# Fitting a Minibinder to a PTS Transporter IIB Subunit

The starting design is a 67-residue minibinder that lays two helices against its target, PTS sugar transporter subunit IIB.

Starting design: RRRFLDLDDDEYREEMEEFAEEMEEFMRDMAEYIDELRRRGGDDEEIERLEIFYFLFKEEFESVFRN

Target: MRILLTCCMGMSTSLLVESMHQTAKKHHQEHQIWCIDQEQVEKEVQHCDVLLLGPQIRHTYKRLYKAYASFVPVIMIDAQAYGRLDGEMVLNQAMEAIRQYKENGNYLDFNEEEWKV

Predicted complex (target, then binder):
């Protein structure tokens, strides 16, 4: 799976990405996991199966969700898992979001009033 | 945000202050977790990674909200 994380600068999130890679290796899973600054999401989001947002950019969640949720699941990383570098929890969060998104197809109707023009 | 700032400056400022307080609490939780791991004799490499992570996150947060 292709798991994209985003935050302000990406340096702290890179350590979480490392923890997620270690979890994937422990479970013999192959995932593409990387992080970028939020300003570069537009260029990268088409290459991922899930977009994860760090807690330090929580204020951008609604905008990113409106922009990209029709293409990929967009979720906030669990704050406690982020702060403890819990790569297993974050990886499980990402995989569950992808699974639910694939099973439900287009999940746009759950926020119809927020998506009206 | 320019139009939001013009319409709801006090409301925007209040939301950003609440967000800042939440992030400060989040950072305190990280520091306490690191201290707990040290007291329990946790793995030195894991503790070092968490300390580096805490420092980087704190600098990133402060650069966003220091103004």
């Amino acid at each position: 799976m292709r798991i994209l994380l985003t935050c302000c600068m990406g340096m702290s999130t890179s350590l979480l990405v490392e923890s997620m890679h270690q979890t994937a290796k422990k479970h013999h899973q192959e995932h593409q996991i990387w992080c970028i600054d939020q300003e570069q999401v537009e260029k990268e989001v088409q290459h991922c199966d899930v977009l994860l947002l760090g807690p330090q950019i929580r204020h951008t969640y609604k905008r990113l969700y409106k922009a990209y949720a029709s293409f990929v699941p967009v979720i906030m990383i669990d704050a406690q898992a982020y702060g403890r570098l819990d790569g297993e929890m974050v990886l499980n969060q990402a995989m569950e979001a992808i699974r639910q998104y694939k099973e439900n197809g287009n999940y746009l109707d759950f926020n119809e009033e927020e998506w009206k023009v | 945000r320019r139009r939001f700032l013009d319409l709801d400056d006090d409301e925007y400022r209040e939301e950003m202050e609440e967000f800042a307080e939440e992030m400060e609490e989040f950072m305190r939780d990280m520091a306490e977790y690191i201290d707990e791991l040290r007291r329990r004799g946790g793995d030195d490499e894991e503790i070092e990674r968490l300390e580096i992570f805490y420092f980087l996150f704190k600098e990133e947060f402060e650069s966003v909200f220091r103004n």

Helix 1 runs from the target's P55, Q56 and R58 toward G83 and R84. Helix 2 covers the target's C8 to S19 stretch, along with Y82 and L85. All structures and binding changes here are computed for each variant, not measured.

Each round edits the parent, the best design so far, and only improvements carry forward. Edited residues always belong to the binder.

## The central patch and its flanks

The binder's F26 rests on target P55, A79 and G83, and its F53 on target S12, L15, Y82, G83 and L85. Does the F26→Y + F53→I variant gain or lose predicted affinity?

It loses a great deal. No reliable bound arrangement emerges, so contacts cannot show which edit is responsible.

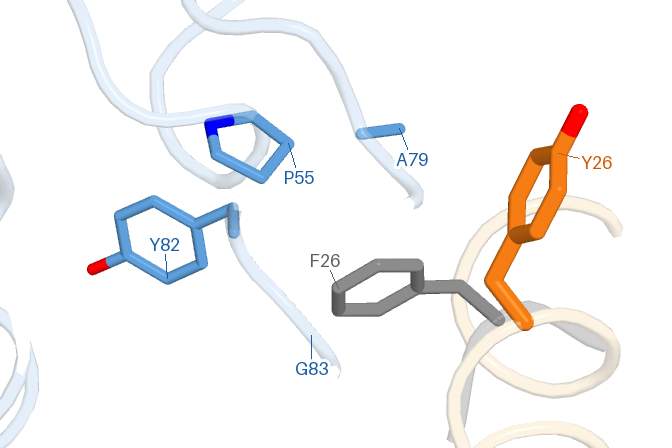
F26→Y overlaid on the parent's pose, with the old side chain gray, the new one orange, and target P55, A79, Y82 and G83 blue. Dashes in these pictures mark polar contacts in a single prediction; the text goes by what most predictions agree on, which may be fewer bonds.

Binder F19 touches target Q56 and R58, binder R49 bonds to target L15, E18 and S19, and binder L56 covers target M11 and S12. Does F19→I + R49→A + L56→A leave binding intact?

No, predicted binding is severely impaired, and the binder cannot be placed with confidence. Shrinking three interface side chains together probably removes too much contact.

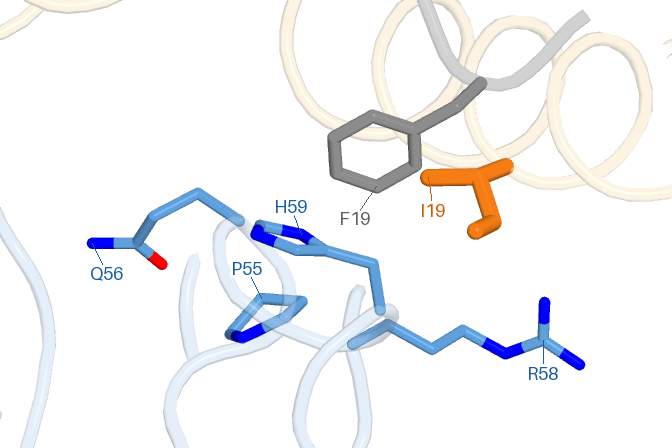
F19→I with target P55, Q56, R58 and H59.

The binder's R3, in its opening loop, has no lasting contact, while F53 sits between target L15 and Y82. What is the expected effect of R3→F + F53→H?

It is expected to enhance binding, and this variant becomes the parent. F3 meets target H59, and H53 keeps the old ring's neighbors while hydrogen bonding to the backbone of target S12 and Y82. The binder shifts, bringing its F57 against target P55. Histidine plausibly suits this site as a ring with polar nitrogens, though either edit could supply the gain.

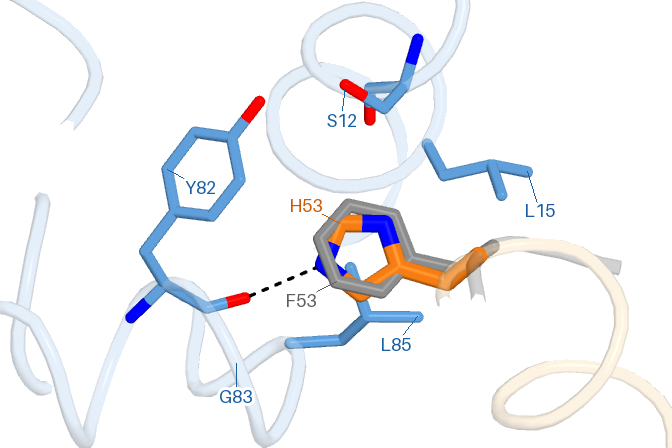
F53→H with target S12, L15, Y82, G83 and L85.

In this parent, L5 leans on target R63, and L50 on target R84 and L85. Does L5→Q + L50→V raise or lower affinity?

It lowers predicted affinity. Q5 makes no stable contact, and V50 only grazes target G83, R84 and L85. Leucine's nonpolar reach may matter at either position.

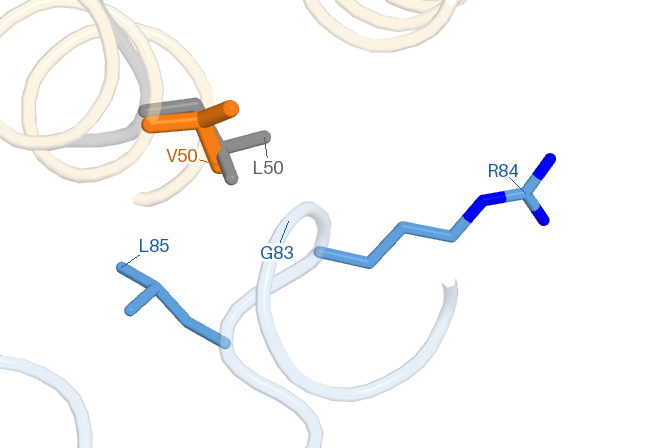
L50→V with target G83, R84 and L85.

Binder F26 and L50 cover target P55, A79 and G83 to L85, while binder E59 has no steady partner. Does binding survive F26→D + L50→G + E59→G?

No, modelled binding falls sharply. D26 forms a salt bridge with target R58, but G50 loses contact and H53 loses its bond to the target's S12 backbone. One charge pair probably cannot replace the missing packing, and glycines may loosen helix 2.

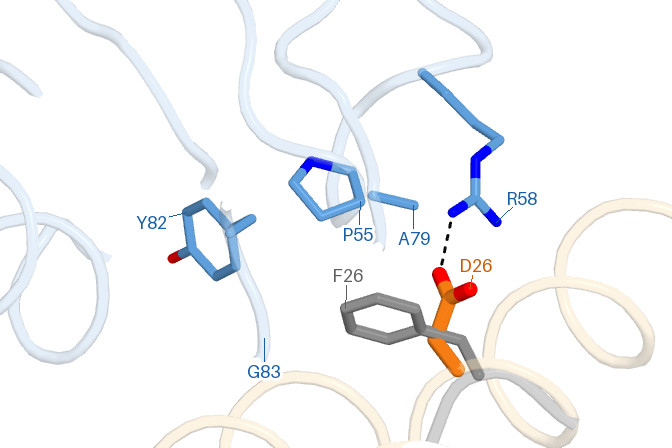
F26→D with target P55, R58, A79, Y82 and G83.

Binder E22 pairs with target R58, M30 covers target G83, and H53 bonds to target S12 and Y82. What should we expect from E22→W + M30→L + H53→V?

Binding is expected to diminish greatly. There is no trustworthy pose to inspect, though tryptophan cannot make the old salt bridge, nor valine the side-chain hydrogen bonds.

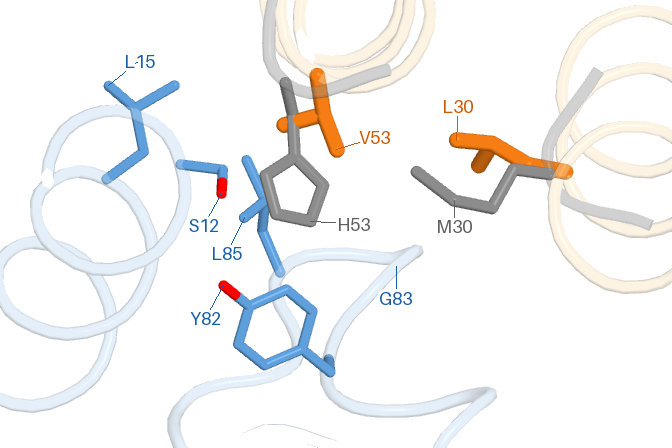
H53→V + M30→L with target S12, L15, Y82, G83 and L85.

## The target's P55 loop and L15 helix

Binder F19 lies against target Q56 and R58, M23 against target P55, and I52 against target L15. Does the F19→W + M23→Q + I52→L variant gain or lose affinity?

It gains substantially in the prediction and becomes the parent. W19 and Q23 hydrogen bond to the backbone of target Q56 and P55, respectively, while L52 stays on target L15. Binder F26 also reaches target Y82, and binder S63 reaches target M9. The loop's backbone oxygens probably reward the new hydrogen bond donors, although no edit is tested alone.

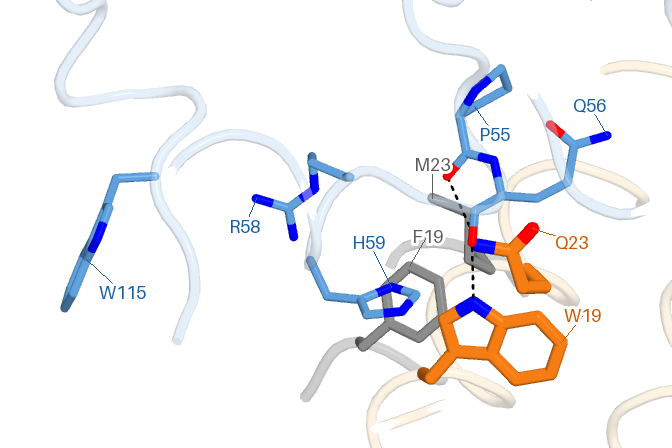
F19→W + M23→Q with target P55, Q56, R58, H59 and W115.

Binder E14 has no regular contact, whereas R49 forms a salt bridge with target E18 and hydrogen bonds to target S19 and the L15 backbone. Does E14→R + R49→L leave binding intact?

No, it impairs predicted binding. L49 touches target L15 and L85 but makes none of those polar bonds, which is the likely cost.

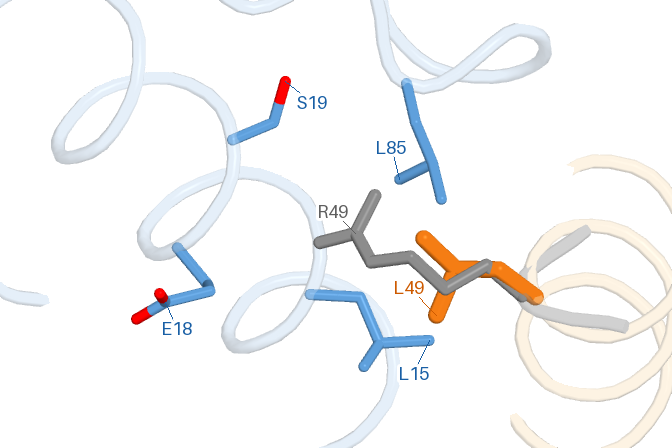
R49→L with target L15, E18, S19 and L85.

Binder M30 covers target G83, and binder L52 covers target L15. What is the expected effect of M30→F + L52→E?

It is expected to diminish binding greatly. Both positions keep their partners, but binder F26 loses target Y82. The contacts explain little, though a charge beside leucine or a rigid ring over glycine could be unfavorable.

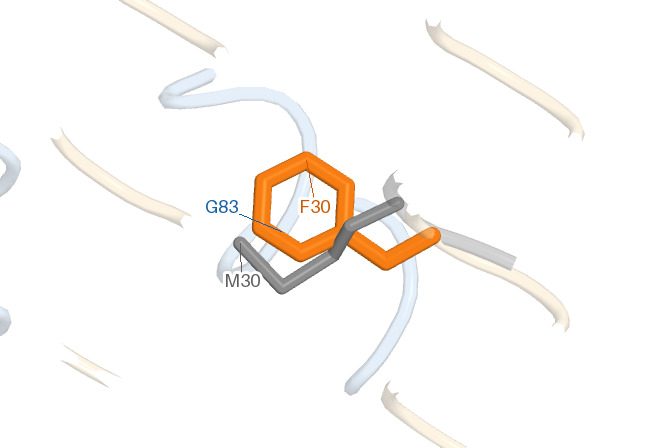
M30→F with target G83.

Binder F4 touches target H59, and R49 holds its polar links to target L15, E18 and S19. Does affinity rise or fall with F4→V + R49→N?

Predicted affinity falls steeply. V4 still meets target H59, but N49 merely brushes target L15 and L85. Asparagine is polar, yet probably lacks the length and charge needed to engage target E18.

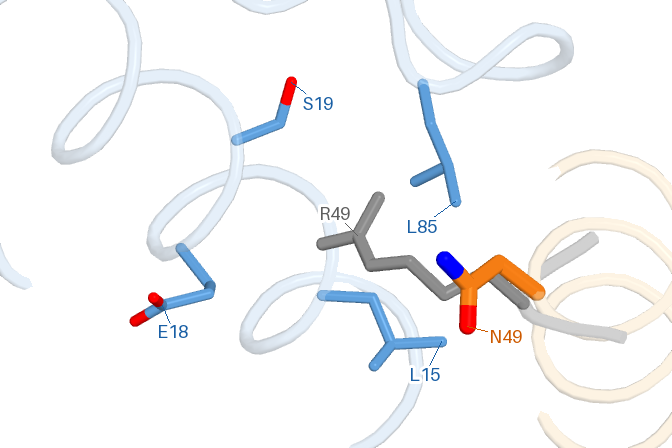
R49→N with target L15, E18, S19 and L85.

## Helix 1 along the target's A79 to R84 stretch

Binder Y33 lies on target R84, and binder S63 on target M9. Does Y33→Q + S63→Y preserve binding?

Yes, predicted binding is essentially untouched, and the parent stays. Y63 keeps target M9, while Q33 only skims target G83 and R84. Binder F26 and M30 also leave target G83, suggesting that this edge tolerates looser packing.

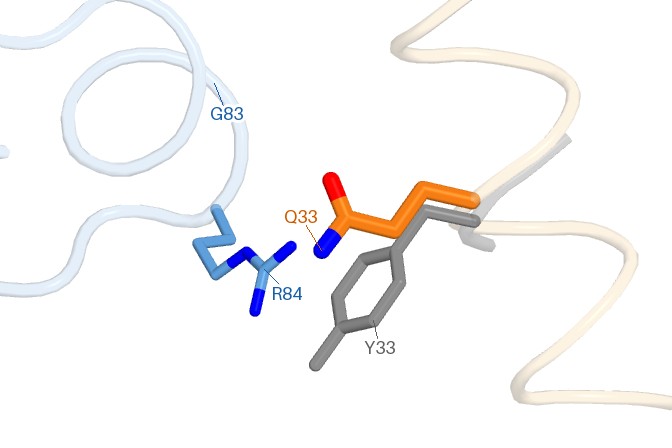
Y33→Q with target G83 and R84.

Binder Q23 bonds to the target's P55 backbone, and F26 spans target P55, A79, Y82 and G83. How is Q23→H + F26→I expected to affect binding?

It is expected to weaken it severely. H23 touches target Q56 without the old hydrogen bond, and I26 reaches only target P55 and A79. Both losses may contribute, despite a new salt bridge from binder D29 to target R84.

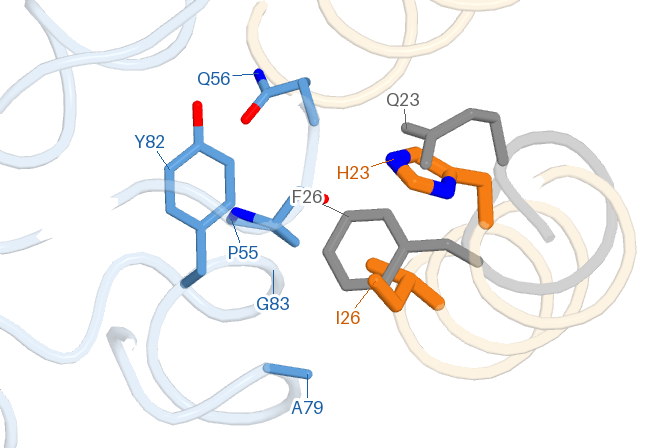
F26→I + Q23→H with target P55, Q56, A79, Y82 and G83.

Binder Y33 rests against target R84, while binder E48 has no persistent contact. Does the Y33→F + E48→R variant gain or lose affinity?

Neither; predicted affinity is about the same, so the edits are not kept. F33 still covers target R84 and R48 finds no partner, suggesting that the tyrosine hydroxyl is dispensable.

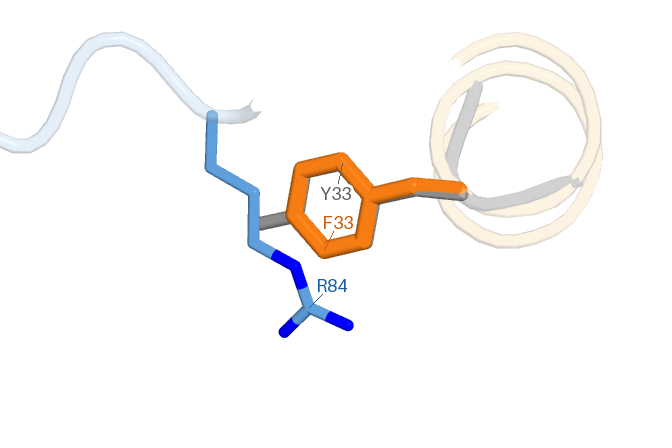
Y33→F with target R84.

Binder F26 bridges target P55, A79, Y82 and G83, with Y33 on target R84 and S63 on target M9. Does F26→I + Y33→F + S63→Y leave binding intact?

No, computed binding weakens. F33 and Y63 keep their partners, but I26 again misses target Y82 and G83. The other two edits each appeared in a neutral round, making F26→I the likeliest cause.

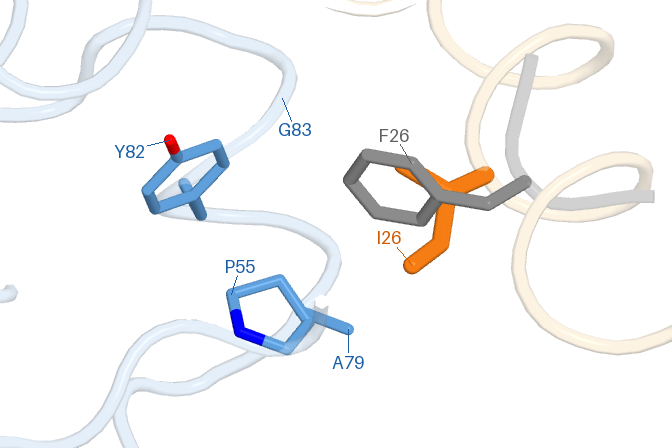
F26→I with target P55, A79, Y82 and G83.

With binder F26 on that same patch and binder L56 on target M11 and S12, what should we expect from F26→L + L56→Y?

Binding is expected to diminish. Y56 adds contact with target L15, but L26 covers only target P55 and A79. Like isoleucine, leucine seems too small to span the patch, although the tyrosine may share the blame.

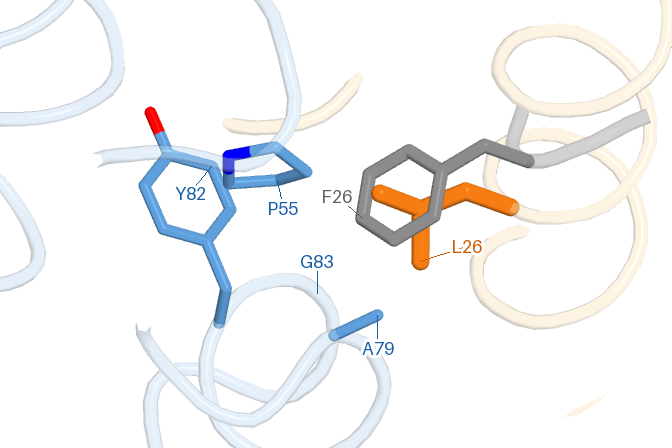
F26→L with target P55, A79, Y82 and G83.

## Helix 2 along the target's C8 to L15 stretch

Binder E60 hydrogen bonds to the backbone of target M11 and S12, and to the target's S12 and Q56 side chains. Binder E22 now only grazes target R58, and Y33 covers target R84. Does E22→Q + Y33→F + E60→V raise or lower affinity?

It lowers predicted affinity sharply. V60 touches target C8 and Q56 without hydrogen bonds, Q22 brushes target V117, and F33 stays on target R84. Losing the glutamate's network is the probable cause, since backbone NH groups at the start of a helix suit a carboxylate.

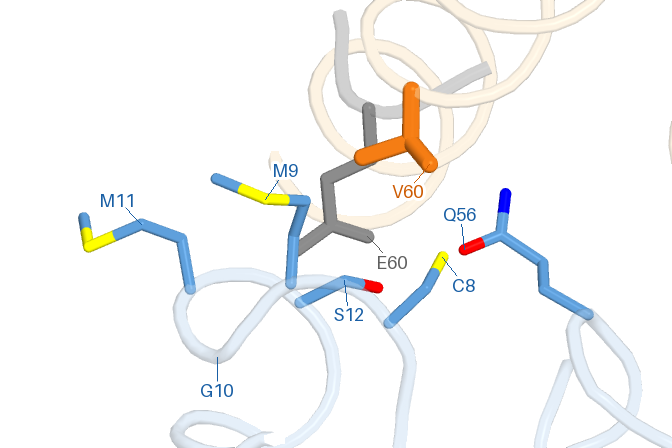
E60→V with target C8, M9, G10, M11, S12 and Q56.

Binder L5 meets target R63, binder E15 has no stable partner, and binder L56 covers target M11 and S12. Does binding hold up under L5→H + E15→D + L56→R?

No, modelled binding is heavily impaired. H5 loses target R63, while R56 keeps its neighbors and adds a hydrogen bond to target S14. The lost loop contact or a charge beside methionine may outweigh that bond.

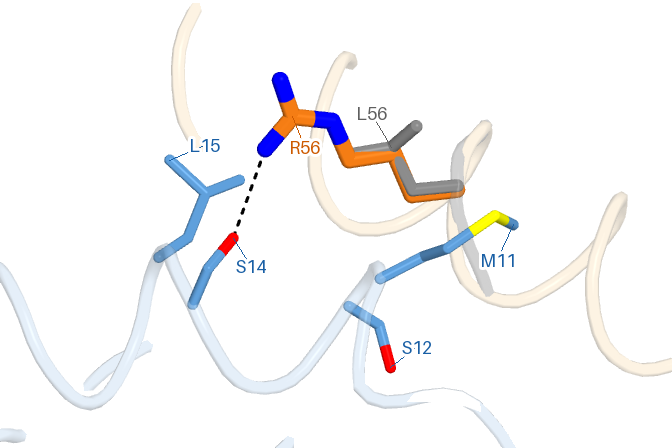
L56→R with target M11, S12, S14 and L15.

Binder L56 sits on target M11 and S12, and binder F57 on target S12, Q56 and Y82. What is the expected effect of L56→F + F57→Y?

Essentially none is expected, and the parent stays. F56 adds target L15 and Y57 adds target P55, so there appears to be room for larger side chains, but little reward.

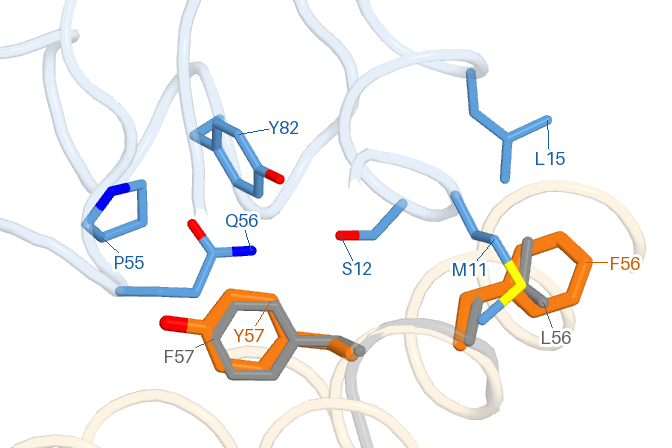
F57→Y + L56→F with target M11, S12, L15, P55, Q56 and Y82.

## The whole interface

The best design carries R3→F + F19→W + M23→Q + I52→L + F53→H. It has a confidently modelled interface and is predicted to bind far better than the start.

Final design: RRFFLDLDDDEYREEMEEWAEEQEEFMRDMAEYIDELRRRGGDDEEIERLELHYFLFKEEFESVFRN

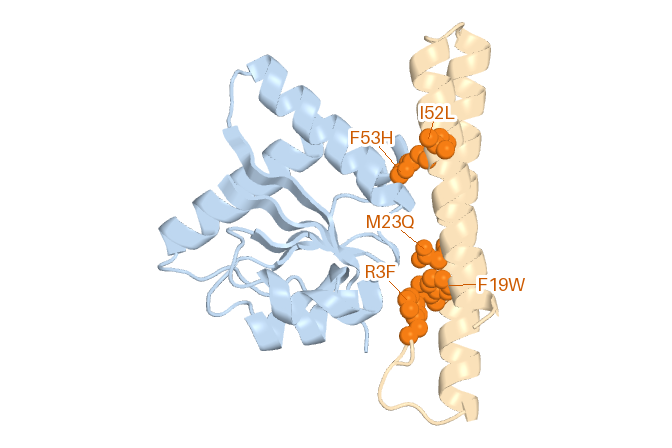
The final complex, with the target pale blue, the binder pale orange, and side chains that differ from the start as orange spheres.

The predictions favor a binder that combines close packing with hydrogen bonds to the target's backbone. Because edits came in groups, each position's preference is an inference. At the center, the favored binder has phenylalanine at 26, spanning target P55 to Y82, and histidine at 53, which both packs and bonds. Around them it has the donors W19 and Q23 for the target's P55 loop, the carboxylate of E60 for target M11 and S12, and the long, positive R49 for target E18 and S19.

Nonpolar side chains are favored at binder positions 3 to 5, 50, 52 and 56, while 33, 57 and 63 tolerate the replacements tried. The predictions argue against removing the ring at 26, shortening 50, placing charges at 52 or 56, and trading the polar bonds of 23, 49, 53 or 60 for packing alone.